# Substitutions in a nanobody directed at a Piscirickettsia dioxygenase

The target was an aromatic ring-cleaving dioxygenase from Piscirickettsia, or possibly one domain of it: MYDYHIHLYYDMSTRSVAKLLRNNLHTMLEGVAKVSLLHDKPPYPHPQPMFEIAFPKDLLPKLTQWFKAHRNGLSVLLHPVQNSETDAYHSKGRWMGQPLISG

The starting binder was a nanobody (VHH): EVQLLESGGGEVQPGGSLRLSCAASGFTVSSDHLSWYRQAPGKQREWVSVIYTLGLTRYAESVKGRFTISRDNAKNTLYLQMSSLRAEDTAVYYCAKASGNVLNTKAEYYKYWGQGTLVTVKP

Predicted complex (target, then binder):
Amino acid sequence: MYDYHIHLYYDMSTRSVAKLLRNNLHTMLEGVAKVSLLHDKPPYPHPQPMFEIAFPKDLLPKLTQWFKAHRNGLSVLLHPVQNSETDAYHSKGRWMGQPLISG
Amino acid sequence: EVQLLESGGGEVQPGGSLRLSCAASGFTVSSDHLSWYRQAPGKQREWVSVIYTLGLTRYAESVKGRFTISRDNAKNTLYLQMSSLRAEDTAVYYCAKASGNVLNTKAEYYKYWGQGTLVTVKP
Repeated sequence: MYDYHIHLYYDMSTRSVAKLLRNNLHTMLEGVAKVSLLHDKPPYPHPQPMFEIAFPKDLLPKLTQWFKAHRNGLSVLLHPVQNSETDAYHSKGRWMGQPLISG
Repeated sequence: EVQLLESGGGEVQPGGSLRLSCAASGFTVSSDHLSWYRQAPGKQREWVSVIYTLGLTRYAESVKGRFTISRDNAKNTLYLQMSSLRAEDTAVYYCAKASGNVLNTKAEYYKYWGQGTLVTVKP
């Protein structure tokens, strides 16, 4: 059962960086978390291309520290699992790097 | 310049323990995936263990429960704690650093290697 999601956001100029990060995370987290493919056409409410990690709470410290060190300047949203992705994106998340908020 | 220097090998009786060290320079041990490999005389080099940048670890089935990989970021050093040693663990042990991608069993993704340290488990 997964307790948290992390989203890493990219654009077409940073897609290769995101792909490398995604592939490393997929390898490192095999059997213990779910790492999505790159979503070049992200579902609402995500404003940019992204990939997602769904993971159990015991990985929260390791993943938080890892993204602080390795996100390579890309924006990252961490949130607990919610029934509504809109609520997860707007009200329950914490950002690393520049928040991607409309306005 | 990236350098890896293994130490801590030696002779030990079956059932004994050794701790191998791999002193790193030219990079921070937490910044890349690091593995131990070993090569027995006349055999192909064999993957033993990896510690990922995330801090998670994986082990070859032959060493699970007996070997522990770790790193010390302050000393910039990778370790392999070996216990319950067996004759088949006799080998030259190498530490290796990946660059970018990692497939924990494929040596071709490890670009930097130490010179090795010999572990001999005497009968």

The site comprised a helical stretch of the target bearing Leu20, Asn24, Thr27, Met28 and Leu29, the loop residues Glu30 and Val32, and a second helical stretch bearing Leu59, Lys62, Leu63, Trp66 and His70. All structures and binding outcomes described here were computed predictions, not measurements. Both chains are numbered sequentially, without an antibody numbering scheme.

The starting nanobody engaged mainly through CDR2, its second antigen-binding loop, with Leu54 lying among the target's Met28, Leu29, Lys62, Leu63 and Trp66. Each variant was made from, and compared with, the best design so far, termed the template.

## S31A/Y52H/T53N/L56F

In CDR1, Ser31 grazed target His70. In CDR2, Tyr52 rested on target Thr27 and Met28, Thr53 hydrogen-bonded to Trp66, and Leu56 lay against Lys62. Replacing all four gave a variant that underperformed the template by a wide margin in silico. It could not be placed reliably on the target, so no new contacts could explain the loss.

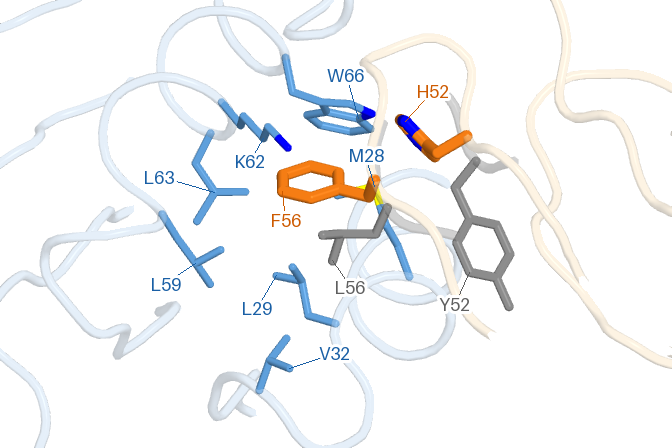
L56F and Y52H are shown with old side chains in gray, new ones in orange, and target residues, including Met28, Leu29 and Lys62, in blue. Only one of the repeated predictions is pictured each time, with dashes for its possible hydrogen bonds; the description keeps to bonds found in a majority of the models.

## Y52F/T53D/R58N/V102T

Besides Tyr52 and Thr53, this variant altered CDR2's Arg58, which hydrogen-bonded to the target backbone at Met28 and Glu30, and CDR3's Val102, which brushed target Asn24. It underperformed severely in silico, with no dependable binding geometry. Asparagine may have been too short to replace arginine, although that substitution was not isolated.

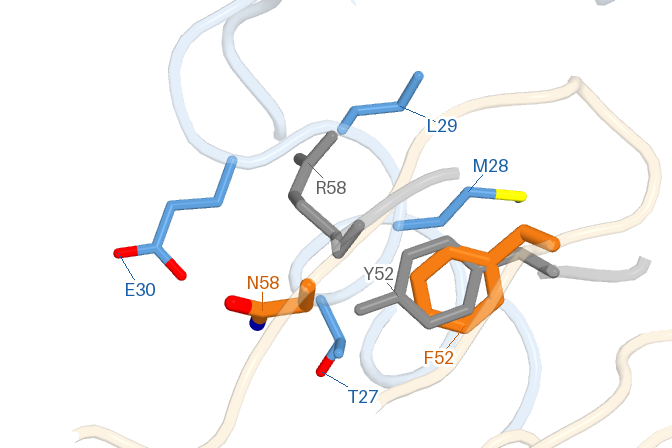
R58N and Y52F appear beside target Thr27, Met28, Leu29 and Glu30.

## S30N/Y52V/T53G/L54G

Three consecutive CDR2 side chains facing target Met28 and Trp66 were shortened or removed, while binder Ser30, which had no stable contact, became asparagine. In silico, the result greatly underperformed the template. Its placement was uncertain, plausibly because glycine offers no side chain to bury and makes a loop more flexible.

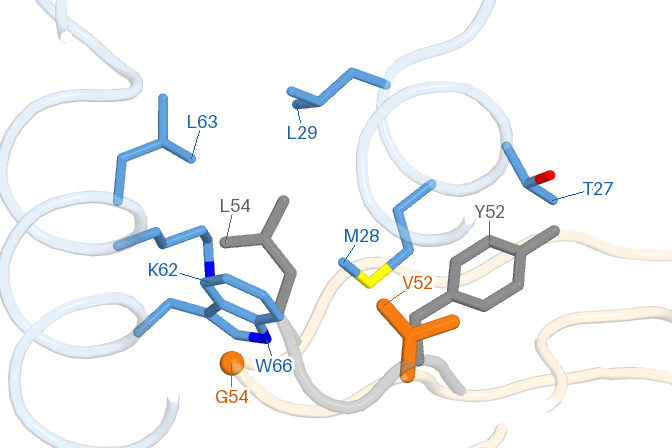
L54G and Y52V are overlaid on the template's pose near target Met28, Leu63 and Trp66.

## S30G/Y52H/G55A/L56F

Binder Gly55, at the fringe of target Lys62, gained a methyl group, alongside substitutions at the non-contacting Ser30 and the packing residues Tyr52 and Leu56. The combination underperformed heavily in silico. No trustworthy complex emerged, though the recurrence of Y52H/L56F cast some suspicion on that pair.

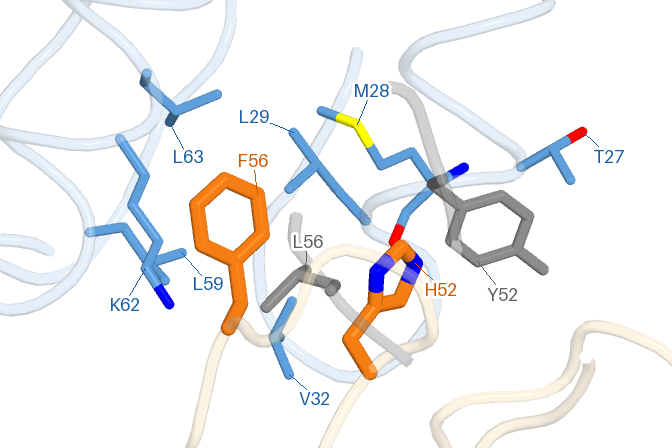
L56F and Y52H are drawn with target Thr27, Met28, Leu59 and Lys62.

## S31G/Y52F/L54K/G55Y

Lysine replaced binder Leu54 between the target helices, Tyr52 lost its hydroxyl, and the lightly contacting Ser31 and Gly55 also changed. This variant underperformed markedly in silico and had no well-defined position on the target. Burying a charge among nonpolar side chains, next to target Lys62, was a likely cost.

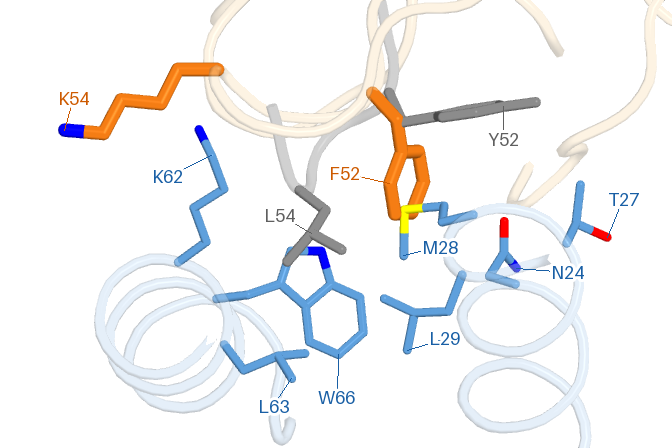
L54K and Y52F are superimposed on the template's pose by target Met28, Lys62 and Trp66.

## S30T/H33T/T53L/R58N

His33 in CDR1 had hydrogen-bonded to target Asn24 and leaned on Met28. It was replaced together with binder Ser30 and the hydrogen-bonding Thr53 and Arg58. The template far outperformed this variant in silico. The new interface was unresolved, perhaps because so many polar anchors changed at once.

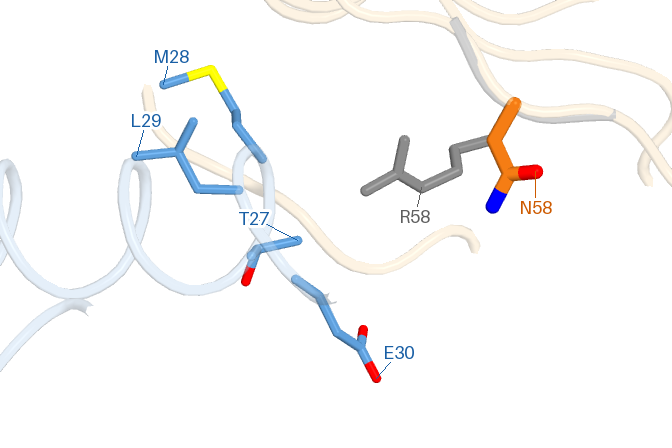
R58N is laid onto the template's pose beside target Met28 and Glu30.

## H33N/T53D/L54F/V102T

Here phenylalanine took Leu54's place between the helices, while the binder residues facing target Asn24 (His33 and Val102) and Trp66 (Thr53) were also exchanged. The variant strongly underperformed in silico, without a credible docking arrangement. A rigid ring may fit poorly where branched leucine had nestled.

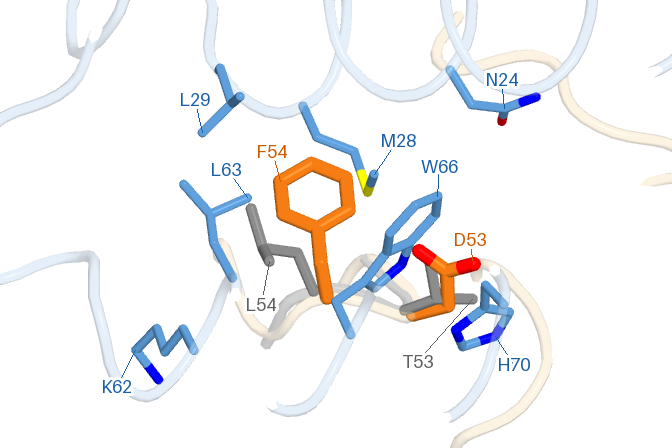
L54F and T53D are overlaid on the template's pose near target Met28, Trp66 and His70.

## L54W/L56Y/R58W/V102H

Aromatic residues replaced binder Leu54 and Leu56, both against target Lys62, as well as Arg58 at the target backbone and Val102 near target Asn24. In silico, this design underperformed by a large margin. Its contacts could not be assigned, but crowding of CDR2 was a reasonable explanation.

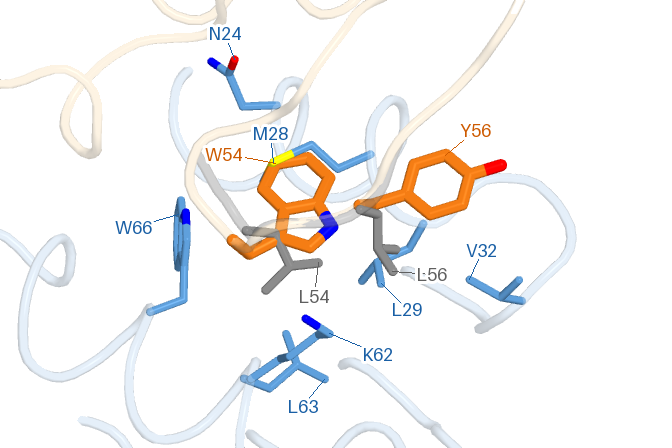
L54W and L56Y are set on the template's pose among target Leu29, Val32, Lys62 and Trp66.

## S31D/T53D/R58K/N101E

Acidic residues replaced binder Ser31, Thr53 and Asn101, the last of which had only skimmed target Leu20 and Asn24 from CDR3. Lysine replaced the backbone-bonding Arg58. The variant underperformed in silico, though less drastically than its predecessors.

Asp53 hydrogen-bonded to target Trp66 and His70. Binder Glu101 and Leu103 packed against target Leu20 and Met28 respectively, and both bonded to Asn24 through their backbones. However, Lys58 hardly reached the target, Asp31 had no stable partner, and binder His33 and Leu56 lost their earlier interactions. These losses apparently outweighed the gains.

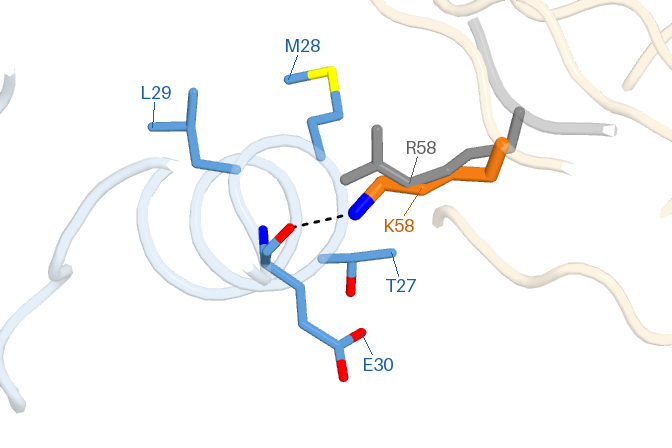
R58K is shown facing target Thr27, Met28 and Glu30.

## Y52F/N101E/V102I/L103V

Tyr52, on target Thr27 and Met28, became phenylalanine. In CDR3, substitutions fell on Asn101 and Val102, both marginally touching target Asn24, and on Leu103, which lacked a consistent contact. This variant far outperformed the starting design in silico and became the template.

Glu101 lay against target Leu20, Val103 against Asn24 and Thr27, and both backbones hydrogen-bonded to Asn24, while binder Ile102 remained peripheral. Phe52 retained target Met28, Leu56 reached target Leu59, and Arg58 formed a salt bridge with target Glu30, although binder His33 lost its hydrogen bond and packing. Closer seating of CDR3 along the helix probably contributed, but no single substitution could be credited.

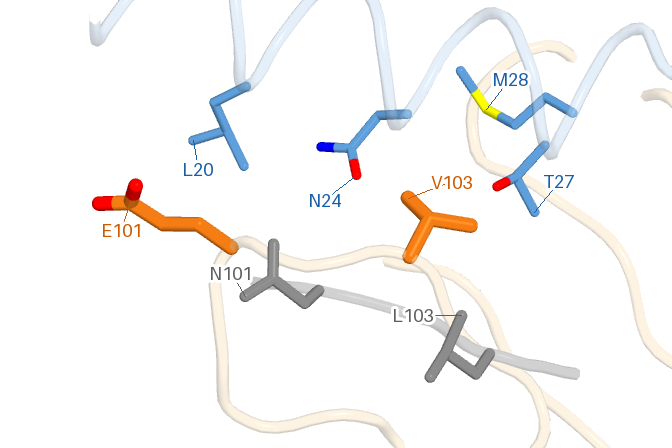
L103V and N101E appear by target Leu20, Asn24 and Thr27, with the old binder laid onto the new pose.

## T53D/R58K/A98H/N104S

In the new template, Thr53 bonded to target Trp66, and Arg58 engaged target Glu30 and the backbone of Thr27 and Met28. CDR3's Ala98 and Asn104 had no lasting contacts. The variant outperformed the template in silico, and all four substitutions were carried forward.

Asp53 bonded to both Trp66 and His70 of the target, whose ring NH groups suit a carboxylate. Lys58 kept the salt bridge and the bond to target Thr27. Binder His98 and Ser104 stayed unengaged, while Leu56 and Val103 released target Lys62 and Thr27 respectively. Because T53D/R58K had earlier appeared in an underperforming variant, any benefit probably depended on the surrounding sequence.

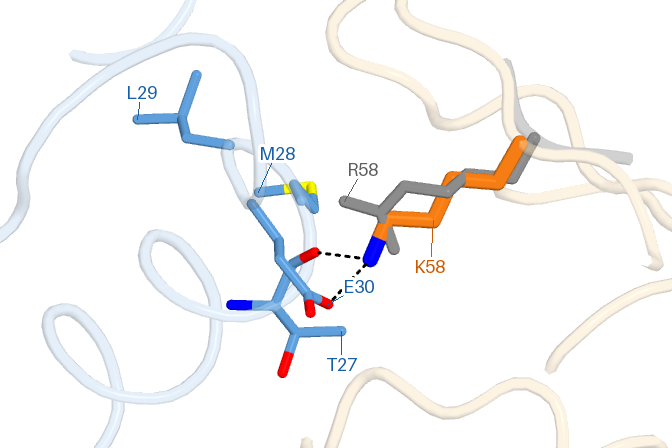
R58K is drawn alongside target Thr27, Met28, Leu29 and Glu30.

## F52V/K58N/E101V/V103F

These substitutions reached both contacting loops: Phe52 and Lys58 had met target Met28 and Glu30, while Glu101 and Val103 had held target Asn24. The variant underperformed sharply in silico, and its orientation was indeterminate. Losing the ring at binder position 52 and the charge at 58 may have undermined CDR2.

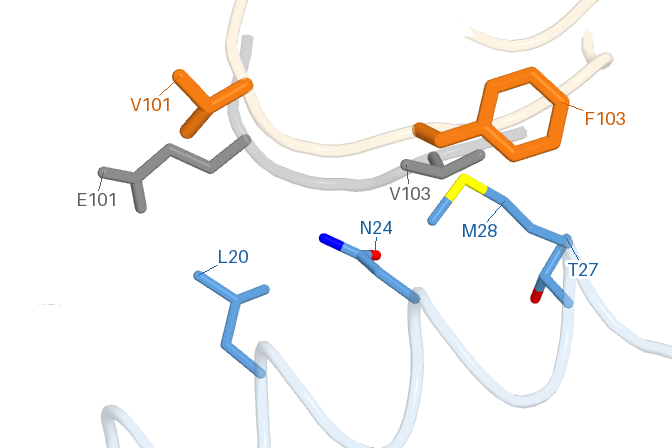
V103F and E101V are overlaid on the template's pose near target Leu20, Asn24 and Met28.

## K58N/E101N/V103I/Y109A

Asparagine replaced Lys58, the partner of target Glu30, and Glu101, which lay on target Leu20. Val103, at target Asn24, grew to isoleucine, and CDR3's non-contacting Tyr109 became alanine. The template outperformed this variant in silico.

Asn101 preserved the glutamate's contacts, suggesting that they needed no negative charge, and Ile103 added packing against target Met28. Asn58, however, made no persistent contact, so the lost salt bridge and backbone bond were the likeliest cause.

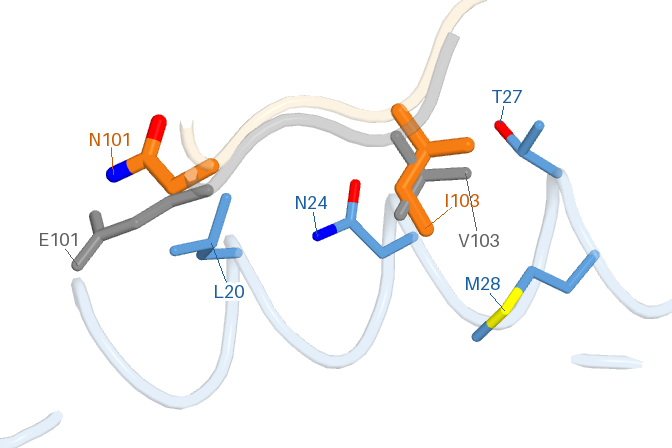
V103I and E101N are shown against target Leu20, Asn24 and Met28.

## F52Y/G55W/L56G/I102V

Binder Phe52, on target Met28, and the peripheral Ile102 reverted to their starting identities. Gly55, near target Lys62, became tryptophan, and Leu56, now resting on target Leu29, became glycine. In silico the variant underperformed greatly, yielding no reliable complex. Shifting bulk from position 56 to 55 may have distorted CDR2.

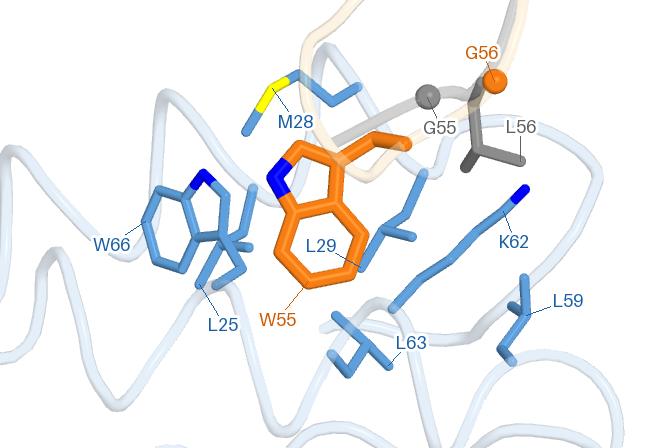
G55W and L56G are placed on the template's pose by target Leu29, Leu59 and Lys62.

## D53E/L54V/L56Y/I102L

Asp53, bonded to target Trp66 and His70, was lengthened, and Leu54, between the helices, was shortened. Leu56, on target Leu29, and the marginal Ile102 also changed. The variant underperformed the template by a long way in silico.

Glu53 bonded only to target His70, and Val54 kept only Met28 and Trp66. New packing of binder Tyr56, Leu102 and Phe52 against target Val32, Leu20 and Thr27, respectively, seemingly could not compensate for a poorly filled centre.

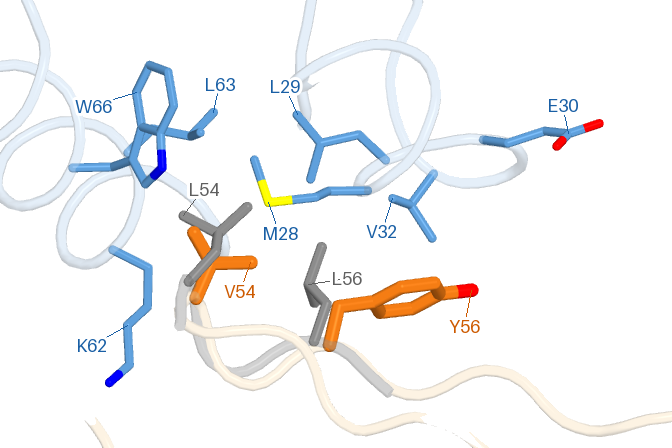
L54V and L56Y appear among target Met28, Leu29, Val32 and Trp66.

## H33I/L56F/K58Y/I102Q

Aromatic residues replaced Leu56, on target Leu29, and Lys58, paired with target Glu30; the binder's barely engaged His33 and Ile102 changed too. Severe underperformance followed in silico. The binding mode remained uncertain, but tyrosine's inability to form a salt bridge may have contributed.

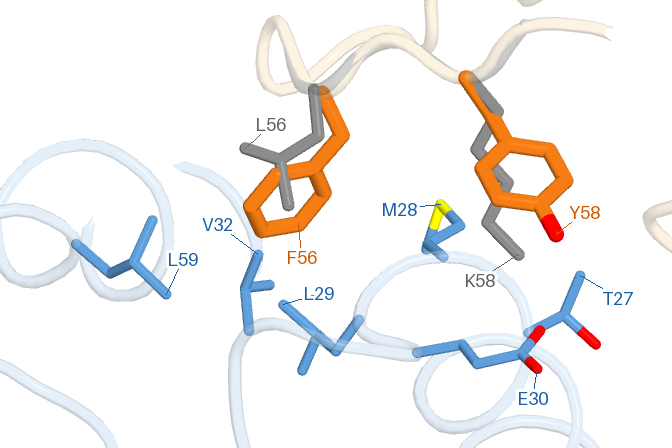
L56F and K58Y are superimposed on the template's pose near target Thr27, Leu29 and Glu30.

## D53S/L54M/G55L/V103Y

The CDR2 segment from Asp53 to Gly55, facing target Lys62, Trp66 and His70, was replaced along with Val103 at target Asn24. This variant underperformed heavily in silico.

Ser53 had no stable partner, Met54 retained only target Lys62 and Trp66, Leu55 merely brushed Lys62, and binder Leu56 left target Leu29. Tyr103 kept its hold on target Asn24, spread across Thr27, Met28 and Trp66, and hydrogen-bonded to Trp66. That broader CDR3 contact apparently did not offset the losses in CDR2.

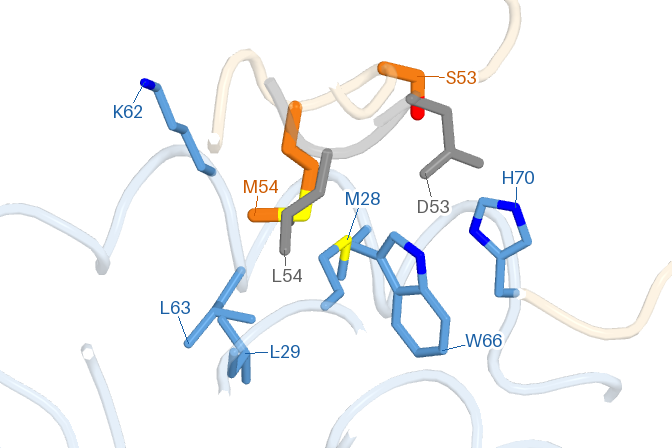
L54M and D53S are drawn with target Met28, Lys62, Trp66 and His70.

## L56M/K58H/I102V/V103H

Histidine replaced Lys58 and Val103, the partners of target Glu30 and Asn24, with milder substitutions at Leu56, on target Leu29, and the peripheral Ile102. In silico, the template far outperformed the variant, whose interface could not be established. Histidine, shorter and mostly neutral, was probably a poor substitute for lysine.

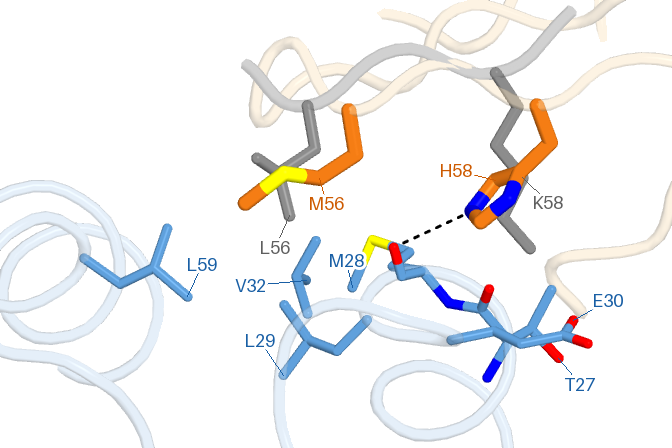
L56M and K58H are shown beside target Thr27, Leu29, Glu30 and Leu59.

## L54E/K58Y/E101L/I102Y

Glutamate replaced Leu54 between the helices, and tyrosine replaced the salt-bridging Lys58. Binder Glu101 and Ile102, near target Leu20 and Asn24, became leucine and tyrosine. The variant underperformed by a wide margin in silico and lacked a convincing placement. An acid in the nonpolar centre, combined with the missing positive charge, offered a plausible reason.

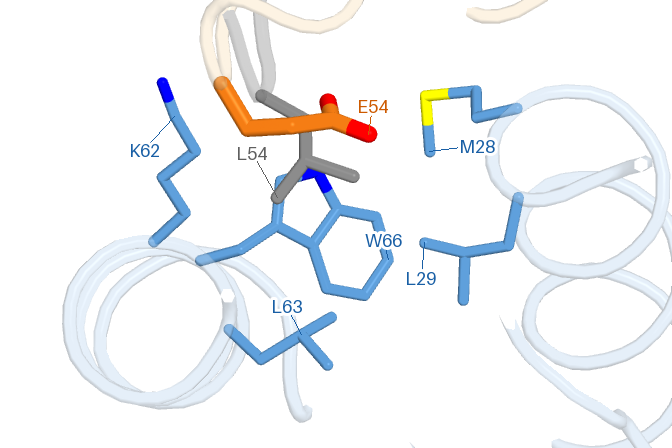
L54E is overlaid on the template's pose among target Met28, Leu29, Leu63 and Trp66.

## The final design: Y52F/T53D/R58K/A98H/N101E/V102I/L103V/N104S

The best design, which far outperformed the start in silico and had a confidently predicted interface, was: EVQLLESGGGEVQPGGSLRLSCAASGFTVSSDHLSWYRQAPGKQREWVSVIFDLGLTKYAESVKGRFTISRDNAKNTLYLQMSSLRAEDTAVYYCAKHSGEIVSTKAEYYKYWGQGTLVTVKP

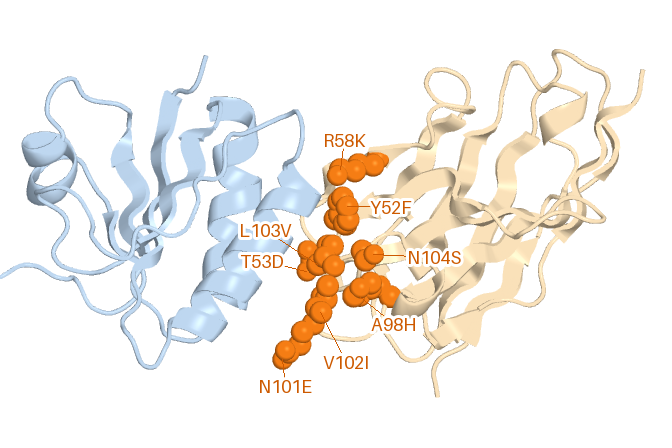
The whole final complex is shown with the target in pale blue, the binder in pale orange, and side chains that differ from the start as orange spheres.

The predictions favored leucine at binder position 54, filling the space among target Met28, Leu29, Lys62, Leu63 and Trp66. It was flanked by Phe52 on target Met28 and Leu56 on target Leu29, with glycine retained at 55. Around this nonpolar centre, they favored aspartate at 53, bridging target Trp66 and His70, and a long cationic side chain at 58, reaching target Glu30 and the nearby backbone. In CDR3, they favored backbone hydrogen bonds from positions 101 and 103 to target Asn24, with Glu101 covering target Leu20 and a compact valine at 103.

The predictions disfavored every variant that replaced binder Leu54, Gly55 or Leu56, removed the positive charge at 58, or placed an aromatic ring at 103. Because substitutions always came in groups, these preferences remain inferences. Taken together, they suggested that extra contacts elsewhere did little for predicted binding once the CDR2 core was disturbed.